User: How can a nanobody hold on to a helical surface where greasy side chains and a tyrosine lie among charged residues? The target is an OmpH family outer membrane protein from a Xanthomonadales bacterium.

Target: MNIFRHILPACIIIIVATHSYAKKEEVDEVQEVQKLLGKAYELNYVDAAPVEISFIEKKIIQAKEFKEKRKKRDFSQIIAEIKADLKIVKKRYEINQLQKQLSHLKQSNIESQRILDDLQGQLQ

Starting nanobody: EVKLVESGGGLVQPGGSLRLSCAASGSLSSFYIVGWYRQTPGKQRDLVADIFGLGITLYGDSVKGRFTISRDNTKNTVYLQMNSLKPEDTAVYYCYGLGGGGIKYWGQGTQVTVSS

Backbone model:
Amino acid sequence: MNIFRHILPACIIIIVATHSYAKKEEVDEVQEVQKLLGKAYELNYVDAAPVEISFIEKKIIQAKEFKEKRKKRDFSQIIAEIKADLKIVKKRYEINQLQKQLSHLKQSNIESQRILDDLQGQLQ
Amino acid sequence: EVKLVESGGGLVQPGGSLRLSCAASGSLSSFYIVGWYRQTPGKQRDLVADIFGLGITLYGDSVKGRFTISRDNTKNTVYLQMNSLKPEDTAVYYCYGLGGGGIKYWGQGTQVTVSS
Repeated sequence: MNIFRHILPACIIIIVATHSYAKKEEVDEVQEVQKLLGKAYELNYVDAAPVEISFIEKKIIQAKEFKEKRKKRDFSQIIAEIKADLKIVKKRYEINQLQKQLSHLKQSNIESQRILDDLQGQLQ
Repeated sequence: EVKLVESGGGLVQPGGSLRLSCAASGSLSSFYIVGWYRQTPGKQRDLVADIFGLGITLYGDSVKGRFTISRDNTKNTVYLQMNSLKPEDTAVYYCYGLGGGGIKYWGQGTQVTVSS
């Protein structure tokens, strides 16, 4: 009686098929990059890169058009461009913050030197 | 100082519709993002819908296809049209704006209750 052997292979195939089919792998990439853009606004990256952020908004509009027209290659390309632009925007913000810190430190050093000069003058 | 004031909340039966309004005391165009969040007791505020400066919209997964956000810059008002309401949509709905400097603005909230 060989029913057990025939049933086992079919059950394994069915389980694998239902597991793969039930797994939703599709991510709305337009919503993903739109959420990243929202975070960029929240973190005030627009202060350091306002032109770059406006280009990202325009590219998201183009991405929606490519998705509607089912232009898969153009869609993948512009999504990759948006993600790269968001990384550049973050980098520009980080550079801007470092420049502000450097400016503050330069001003602090000028004040410290004035105090030192005044103290040295009092000794002479 | 910008003020956001919600209206249009209330009690509605499952499957019904409501339209929320949010009036801004200043210009809506001064916000990078305007939209709606909702909160149930004991939970964090969840995104319902956002609209960006160029008109791009973003919806929470649970409301996509049922809710529509829009704005009228001439009236300084943001709208949320809520269709096919479910008991799970019961929450306090907050108008939200993200302005310059990354500053967040919140309304006082309006209660929406979906119950038989």

Advisor: It has to cover the nonpolar patches while giving nearby charges a partner or access to water. The structures and binding effects here, however plausible, are predictions rather than measurements. Numbering is sequential along each chain, not by an antibody scheme, and each mutant is compared with the parent, the best design so far.

User: The binder's Tyr32, in CDR1, rests against target Tyr41 and Val46. Is the target expected to be bound less tightly with phenylalanine in place of Tyr32?

Advisor: Yes, far less tightly in the prediction, and no reliable bound arrangement emerges. Only a hydroxyl is removed, which suggests that it matters, although the tyrosine's contacts do not show why.

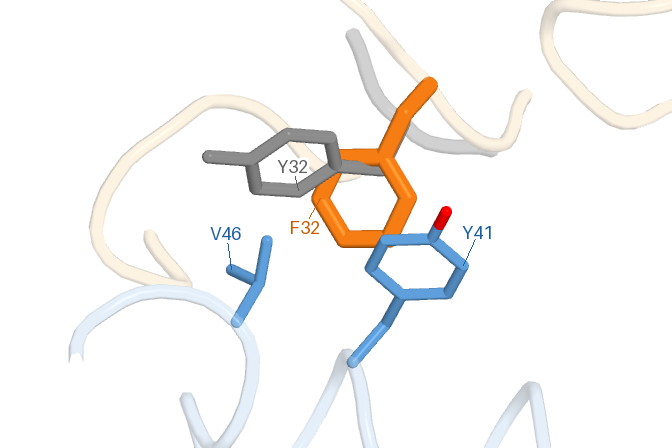
Phenylalanine (orange) in place of Tyr32 (gray), overlaid on the parent's pose beside target Tyr41 and Val46 (blue). Here and below, any dashes link polar atoms that lie close in one sampled model; a bond that most other predictions lack is treated as absent in the text.

User: Leu54, in CDR2, touches target Glu57 and Ile61, with a backbone hydrogen bond to Glu57. Is it true that tyrosine in place of Leu54 would leave predicted binding unaffected?

Advisor: No, computed binding drops. The ring reaches target Leu37, but the hydrogen bond goes. Binder Ile56 trades target Glu57 for target Lys64, and the binder's own Lys64 loses a salt bridge to target Asp28. The polar losses may outweigh the added packing.

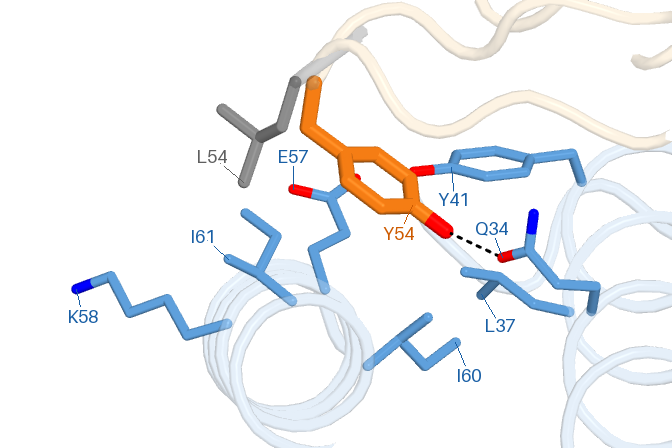
Tyrosine in place of Leu54, near target Leu37, Glu57 and Ile61.

User: Gly102, in CDR3, only grazes target Tyr41, Glu42 and Asn44. Suppose serine stood in place of Gly102. Would the modelled binder be poorer?

Advisor: No, it is predicted to be about as good, and the parent stays. Serine hydrogen-bonds to target Asn44 and the backbone of Tyr41 and Asn44, but binder Lys104 loses its salt bridge to target Glu42. Gain and loss plausibly cancel.

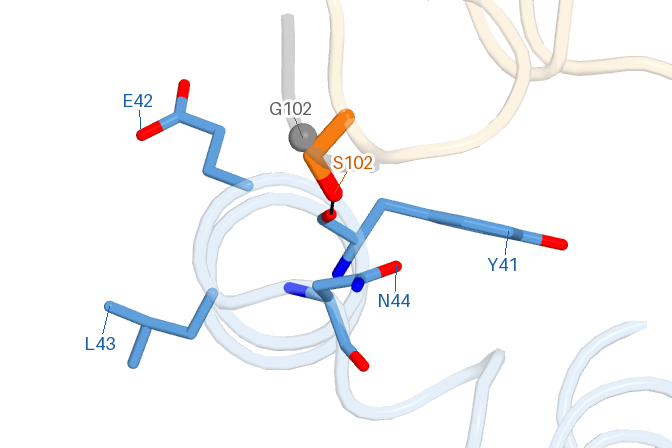
Serine in place of Gly102, near target Tyr41, Glu42 and Asn44.

User: Does proline in place of Tyr32, removing the binder's ring from target Tyr41 and Val46, do anything to predicted binding?

Advisor: Yes, it weakens it in the prediction. Proline keeps target Tyr41 but misses Val46, probably for lack of reach. A new contact between binder Ile33 and target Gly38 apparently fails to compensate.

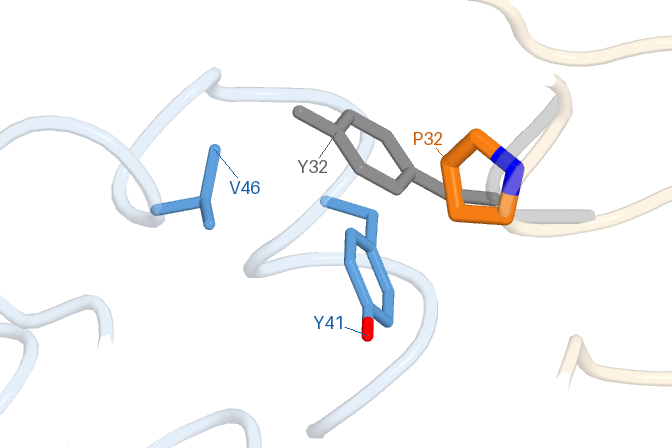
Proline in place of Tyr32, beside target Tyr41 and Val46.

User: Would lysine in place of Gly102, where the binder skims target Tyr41, Glu42 and Asn44, hurt the modelled grip?

Advisor: Yes, it is expected to weaken binding. The lysine meets target Leu43 and Asn44, and binder Leu54 gains target Lys58. However, binder Lys104 again loses target Glu42, now without serine's hydrogen bonds, which may explain the difference.

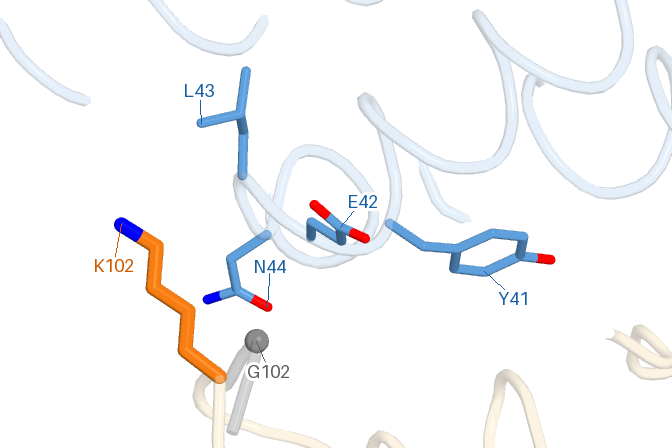
Lysine in place of Gly102, near target Glu42, Leu43 and Asn44.

User: Tyr59, in CDR2, hardly reaches target Gln31. Will the target be held less tightly, by prediction, with aspartate in place of Tyr59?

Advisor: No, the computed hold is about equal, and the change is not kept. Aspartate is just as peripheral, which probably explains the tolerance. Elsewhere, binder Asp61 gains a salt bridge to target Lys35, while binder Ile56 leaves target Glu57.

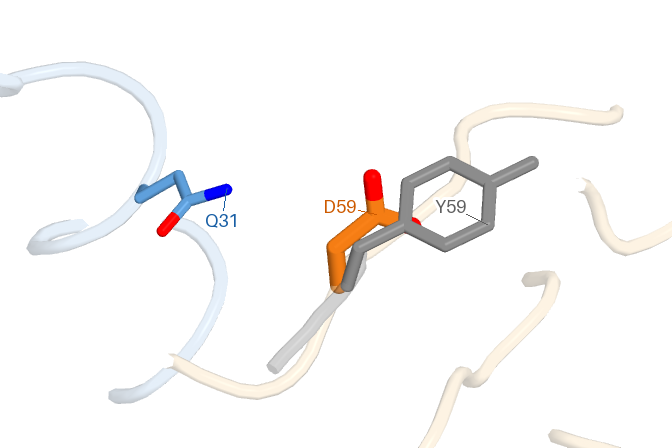
Aspartate in place of Tyr59, near target Gln31.

User: Binder Gly102 has only that glancing contact with target Tyr41, Glu42 and Asn44. Is it true that tryptophan in place of Gly102 would leave computed binding unaffected?

Advisor: No, predicted binding drops sharply, with no dependable placement of the nanobody. The loop seems to accommodate small residues best: serine is tolerated, lysine is costly, and the bulky indole is costlier still.

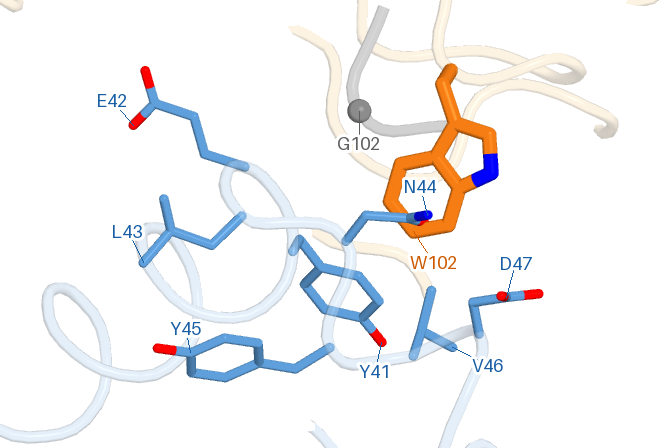
Tryptophan in place of Gly102, overlaid on the parent's pose near target Tyr41, Glu42 and Asn44.

User: Lys104, in CDR3, lies against target Glu42 and forms a salt bridge with it. Suppose asparagine were in place of Lys104. Would you expect a poorer binder?

Advisor: Yes, a much poorer one is predicted, and its position on the target is uncertain. Short, neutral asparagine cannot make the salt bridge and presumably offers nothing in exchange.

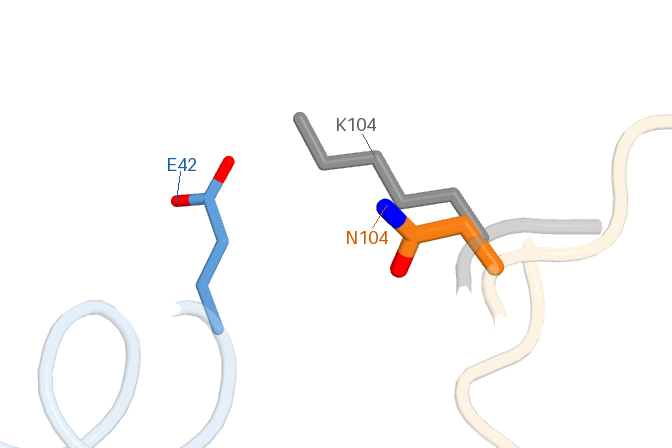
Asparagine in place of Lys104, overlaid on the parent's pose beside target Glu42.

User: Leu98, also in CDR3, sits against target Tyr41 and Glu42. Does phenylalanine in place of Leu98 affect modelled binding at all?

Advisor: Yes, it greatly weakens predicted binding, leaving no trustworthy complex to inspect. Both side chains are hydrophobic, so the likely problem is fitting a larger, rigid ring into leucine's space.

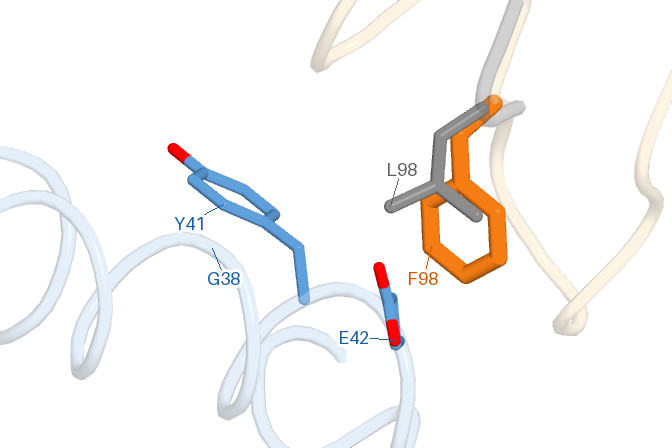
Phenylalanine in place of Leu98, near target Gly38, Tyr41 and Glu42.

User: Leu58, in CDR2, leans on target Gln31. Would tryptophan in place of Leu58 hurt the predicted grip?

Advisor: Yes, computed binding weakens severely, and no convincing bound structure appears. The indole may be too large to lie against this part of the helix.

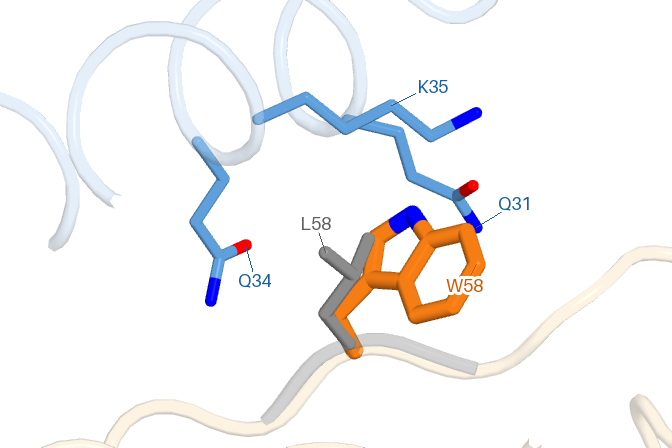
Tryptophan in place of Leu58, overlaid on the parent's pose near target Gln31, Gln34 and Lys35.

User: Gly53, in CDR2, just brushes target Glu57. Is the target expected to be bound less tightly with arginine in place of Gly53?

Advisor: No, more tightly in the prediction, and this mutant becomes the parent. Arginine forms a salt bridge with target Glu57, which gives up its backbone hydrogen bond with binder Leu54 and its contact with binder Ile56. A long, positive side chain appears to be the better partner for that carboxylate.

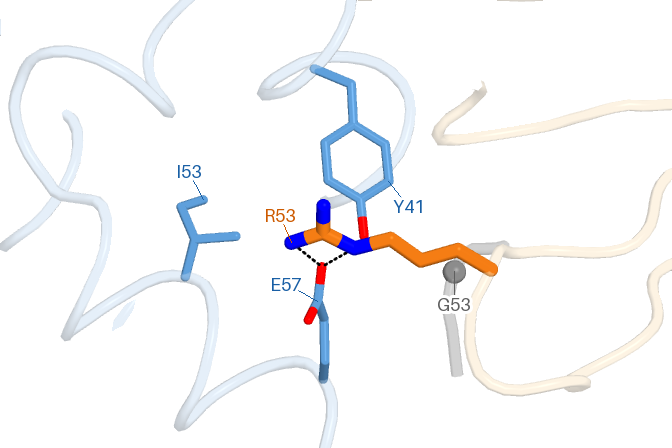
Arginine in place of Gly53, near target Tyr41, Ile53 and Glu57.

User: In this parent, Ile56 of CDR2 contacts target Gln34, Ile60 and Ile61. Is it true that valine in place of Ile56 would leave predicted binding unaffected?

Advisor: Yes, computed binding is essentially unaffected, and isoleucine stays. Valine keeps those partners and also touches target Lys64, so a smaller branched side chain seems sufficient in this setting.

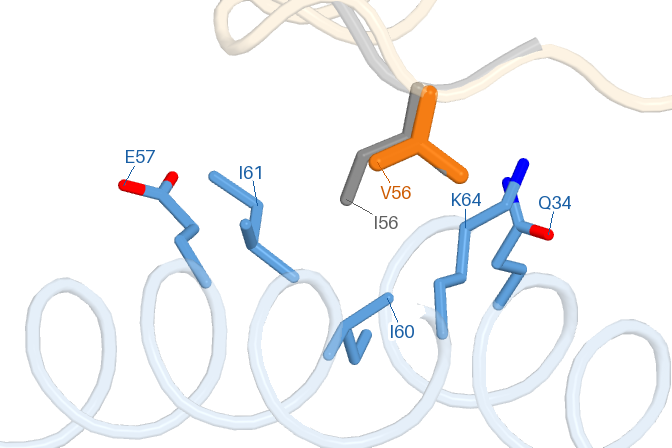
Valine in place of Ile56, near target Gln34, Ile60, Ile61 and Lys64.

User: Binder Leu54 still rests on target Glu57 and Ile61. Suppose tryptophan were in place of Leu54. Would the modelled binder be poorer?

Advisor: Yes, far poorer by prediction. Tryptophan touches target Glu57 and makes a backbone hydrogen bond to it, but loses Ile61, and binder Arg53 loses its salt bridge. Binder Ile56 regains Glu57, and binder Thr57 adds a backbone hydrogen bond to target Lys64. The bulk probably rearranges the loop at the expense of better interactions.

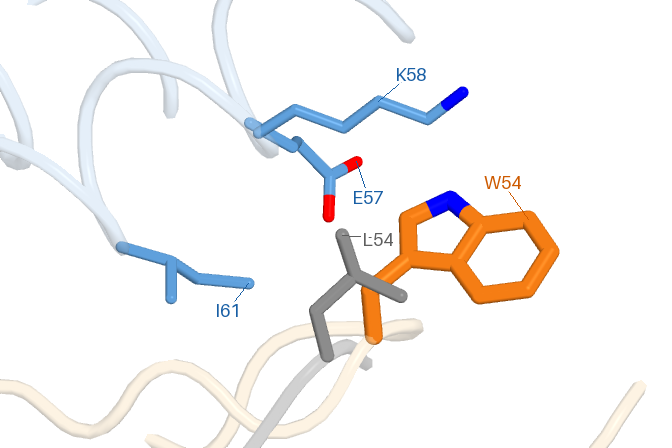
Tryptophan in place of Leu54, near target Glu57, Lys58 and Ile61.

User: Binder Leu58 now touches both Gln31 and Lys35 of the target. Does histidine in place of Leu58 do anything to computed binding?

Advisor: Yes, it is predicted to weaken it. Histidine stays against target Gln31 and hydrogen-bonds to it, but loses Lys35. Leucine may be better suited to the nonpolar stems of these polar side chains.

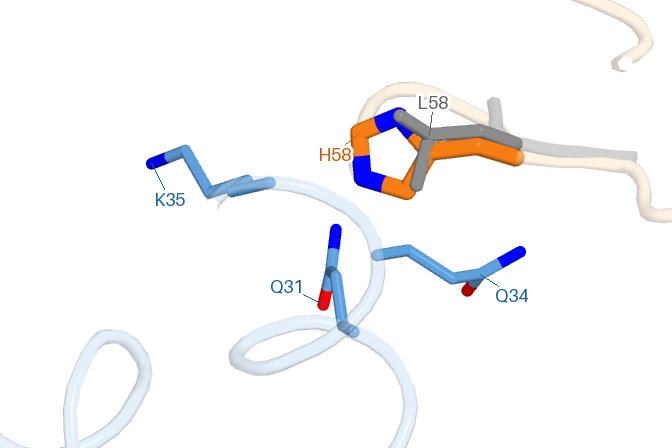
Histidine in place of Leu58, near target Gln31, Gln34 and Lys35.

User: With Arg53 in the binder, would tyrosine in place of Leu54, against target Glu57 and Ile61, hurt the predicted grip?

Advisor: No, it improves the computed grip, and this mutant becomes the parent. Tyrosine keeps both partners and adds target Leu37 and Ile60. Binder Phe52 gives up Leu37, while binder Ile56 gains target Lys64. The same change lowers predicted binding in the starting design. One reading is that the backbone hydrogen bond is already gone here, so the ring adds packing at little cost while Arg53 holds Glu57.

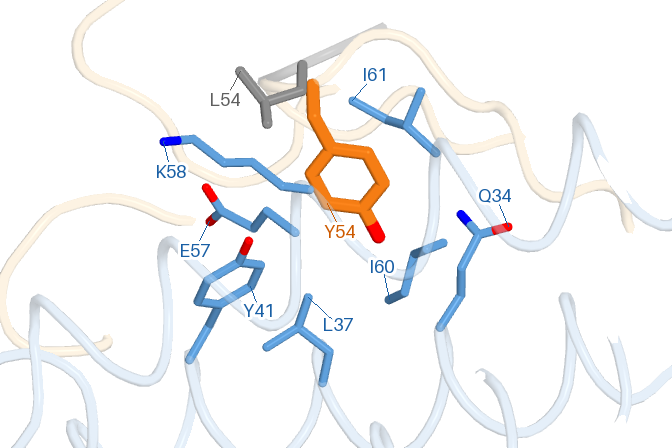
Tyrosine in place of Leu54, near target Leu37, Glu57, Ile60 and Ile61.

User: Binder Leu58 remains against target Gln31 and Lys35. Will the modelled target be bound less tightly with asparagine in place of Leu58?

Advisor: Yes, much less tightly in the prediction. Asparagine exchanges both contacts for a hydrogen bond to target Gln34. Binder Phe52 moves from target Gln34 to Leu37 and Glu57, binder Tyr54 moves from target Leu37 to Ser54, and the Arg53 salt bridge breaks. Leucine probably helps seat the whole loop.

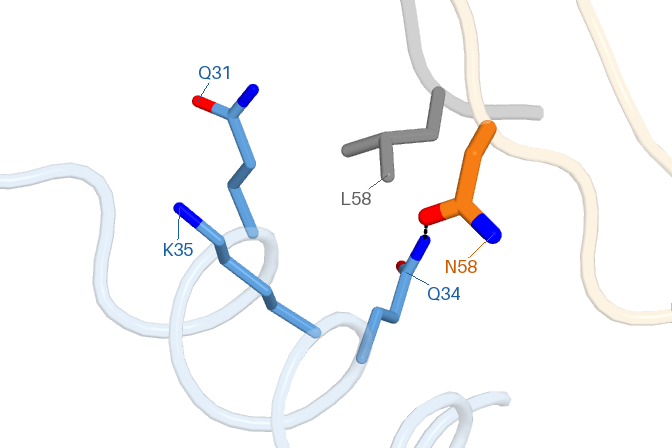
Asparagine in place of Leu58, near target Gln31, Gln34 and Lys35.

User: Binder Ile56 now contacts target Gln34, Ile60, Ile61 and Lys64. Is it true that valine in place of Ile56 would leave this parent's predicted binding unaffected?

Advisor: No, computed binding drops steeply. Valine loses target Lys64 and meets Glu57, with a backbone hydrogen bond. Binder Arg53 swaps its salt bridge for a backbone hydrogen bond to Glu57, binder Tyr54 loses target Leu37, and binder Phe52 shifts as in the previous mutant. Since valine is tolerated alongside Leu54, the loop carrying Tyr54 may depend more on isoleucine's extra carbon.

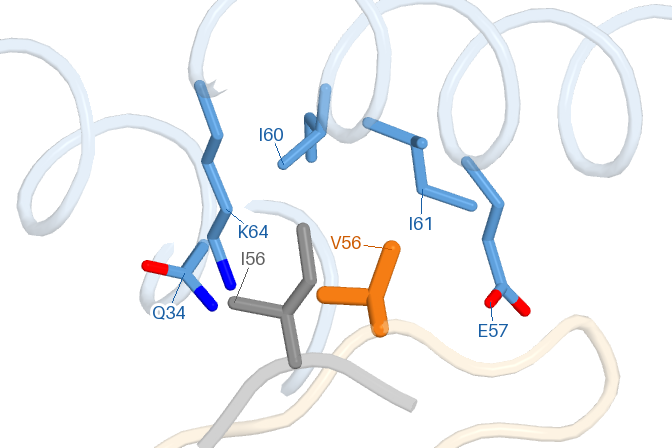
Valine in place of Ile56, near target Gln34, Glu57, Ile60 and Ile61.

User: Suppose the binder had lysine in place of Tyr32, whose ring lies on target Tyr41 and Val46. Would you expect it to be poorer?

Advisor: Yes, it is predicted to be far poorer. Lysine keeps both contacts and hydrogen-bonds to target Asn44, yet CDR2 shifts. Its Arg53 loses the salt bridge and meets target Tyr41, Tyr54 trades target Leu37 for Ser54, and Phe52 trades target Gln34 for Leu37. Tyrosine here may help orient the entire binding face.

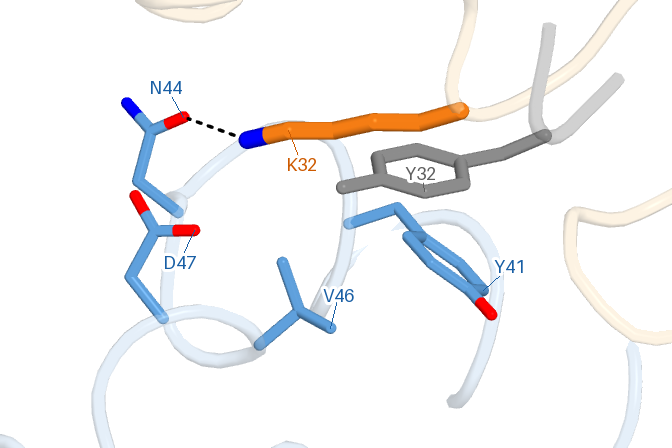
Lysine in place of Tyr32, near target Tyr41, Asn44 and Val46.

User: Phe52, in CDR2, covers target Gln34, Gly38 and Tyr41. Does proline in place of Phe52 do anything to modelled binding?

Advisor: Yes, predicted binding is greatly weakened, and no credible docking remains. The aromatic ring probably fills the space over the target's small Gly38. Proline lacks that surface and may also distort the backbone.

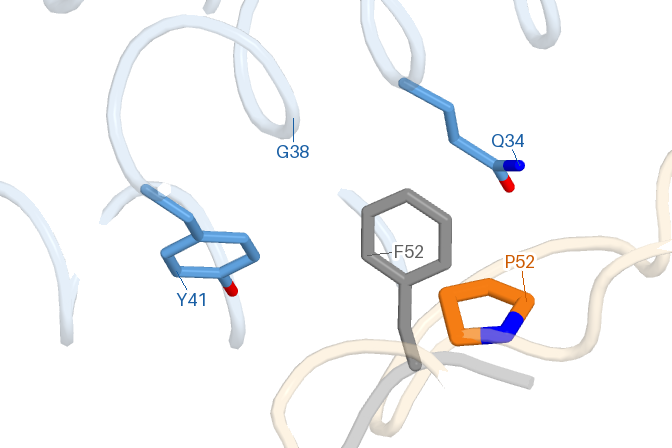
Proline in place of Phe52, near target Gln34, Gly38 and Tyr41.

User: Which design comes out best overall?

Advisor: The one with arginine in place of Gly53 and tyrosine in place of Leu54. It is predicted to bind far better than the starting nanobody, with moderate confidence in the modelled interface.

Its sequence: EVKLVESGGGLVQPGGSLRLSCAASGSLSSFYIVGWYRQTPGKQRDLVADIFRYGITLYGDSVKGRFTISRDNTKNTVYLQMNSLKPEDTAVYYCYGLGGGGIKYWGQGTQVTVSS

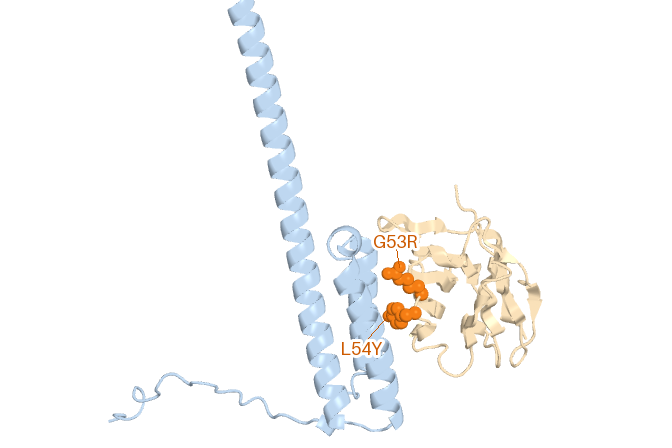
The whole final complex, with the target pale blue, the binder pale orange, and binder Arg53 and Tyr54 as orange spheres.

User: What does this target want from a binder?

Advisor: The predictions favor closely fitted nonpolar contacts, flanked by positive side chains that reach the target's glutamates. Binder Tyr32, Ile33, Phe52 and Leu98 gather around target Tyr41. Binder Tyr54 and Ile56 together cover target Leu37, Ile60 and Ile61, while binder Leu58 lies along target Gln31 and Lys35. Binder Arg53 pairs with target Glu57, and binder Lys104 with target Glu42.

On the binder, the predictions argue against tryptophan at 54, 58 or 102, phenylalanine at 98, lysine at 102, proline at 52, asparagine at 104, and every replacement tried for Tyr32. At 58, they prefer leucine's packing to a polar residue's hydrogen bond. They also favor treating CDR2 as a unit: tyrosine at 54 improves computed binding only with Arg53 present, and with both in place, position 56 needs isoleucine rather than valine.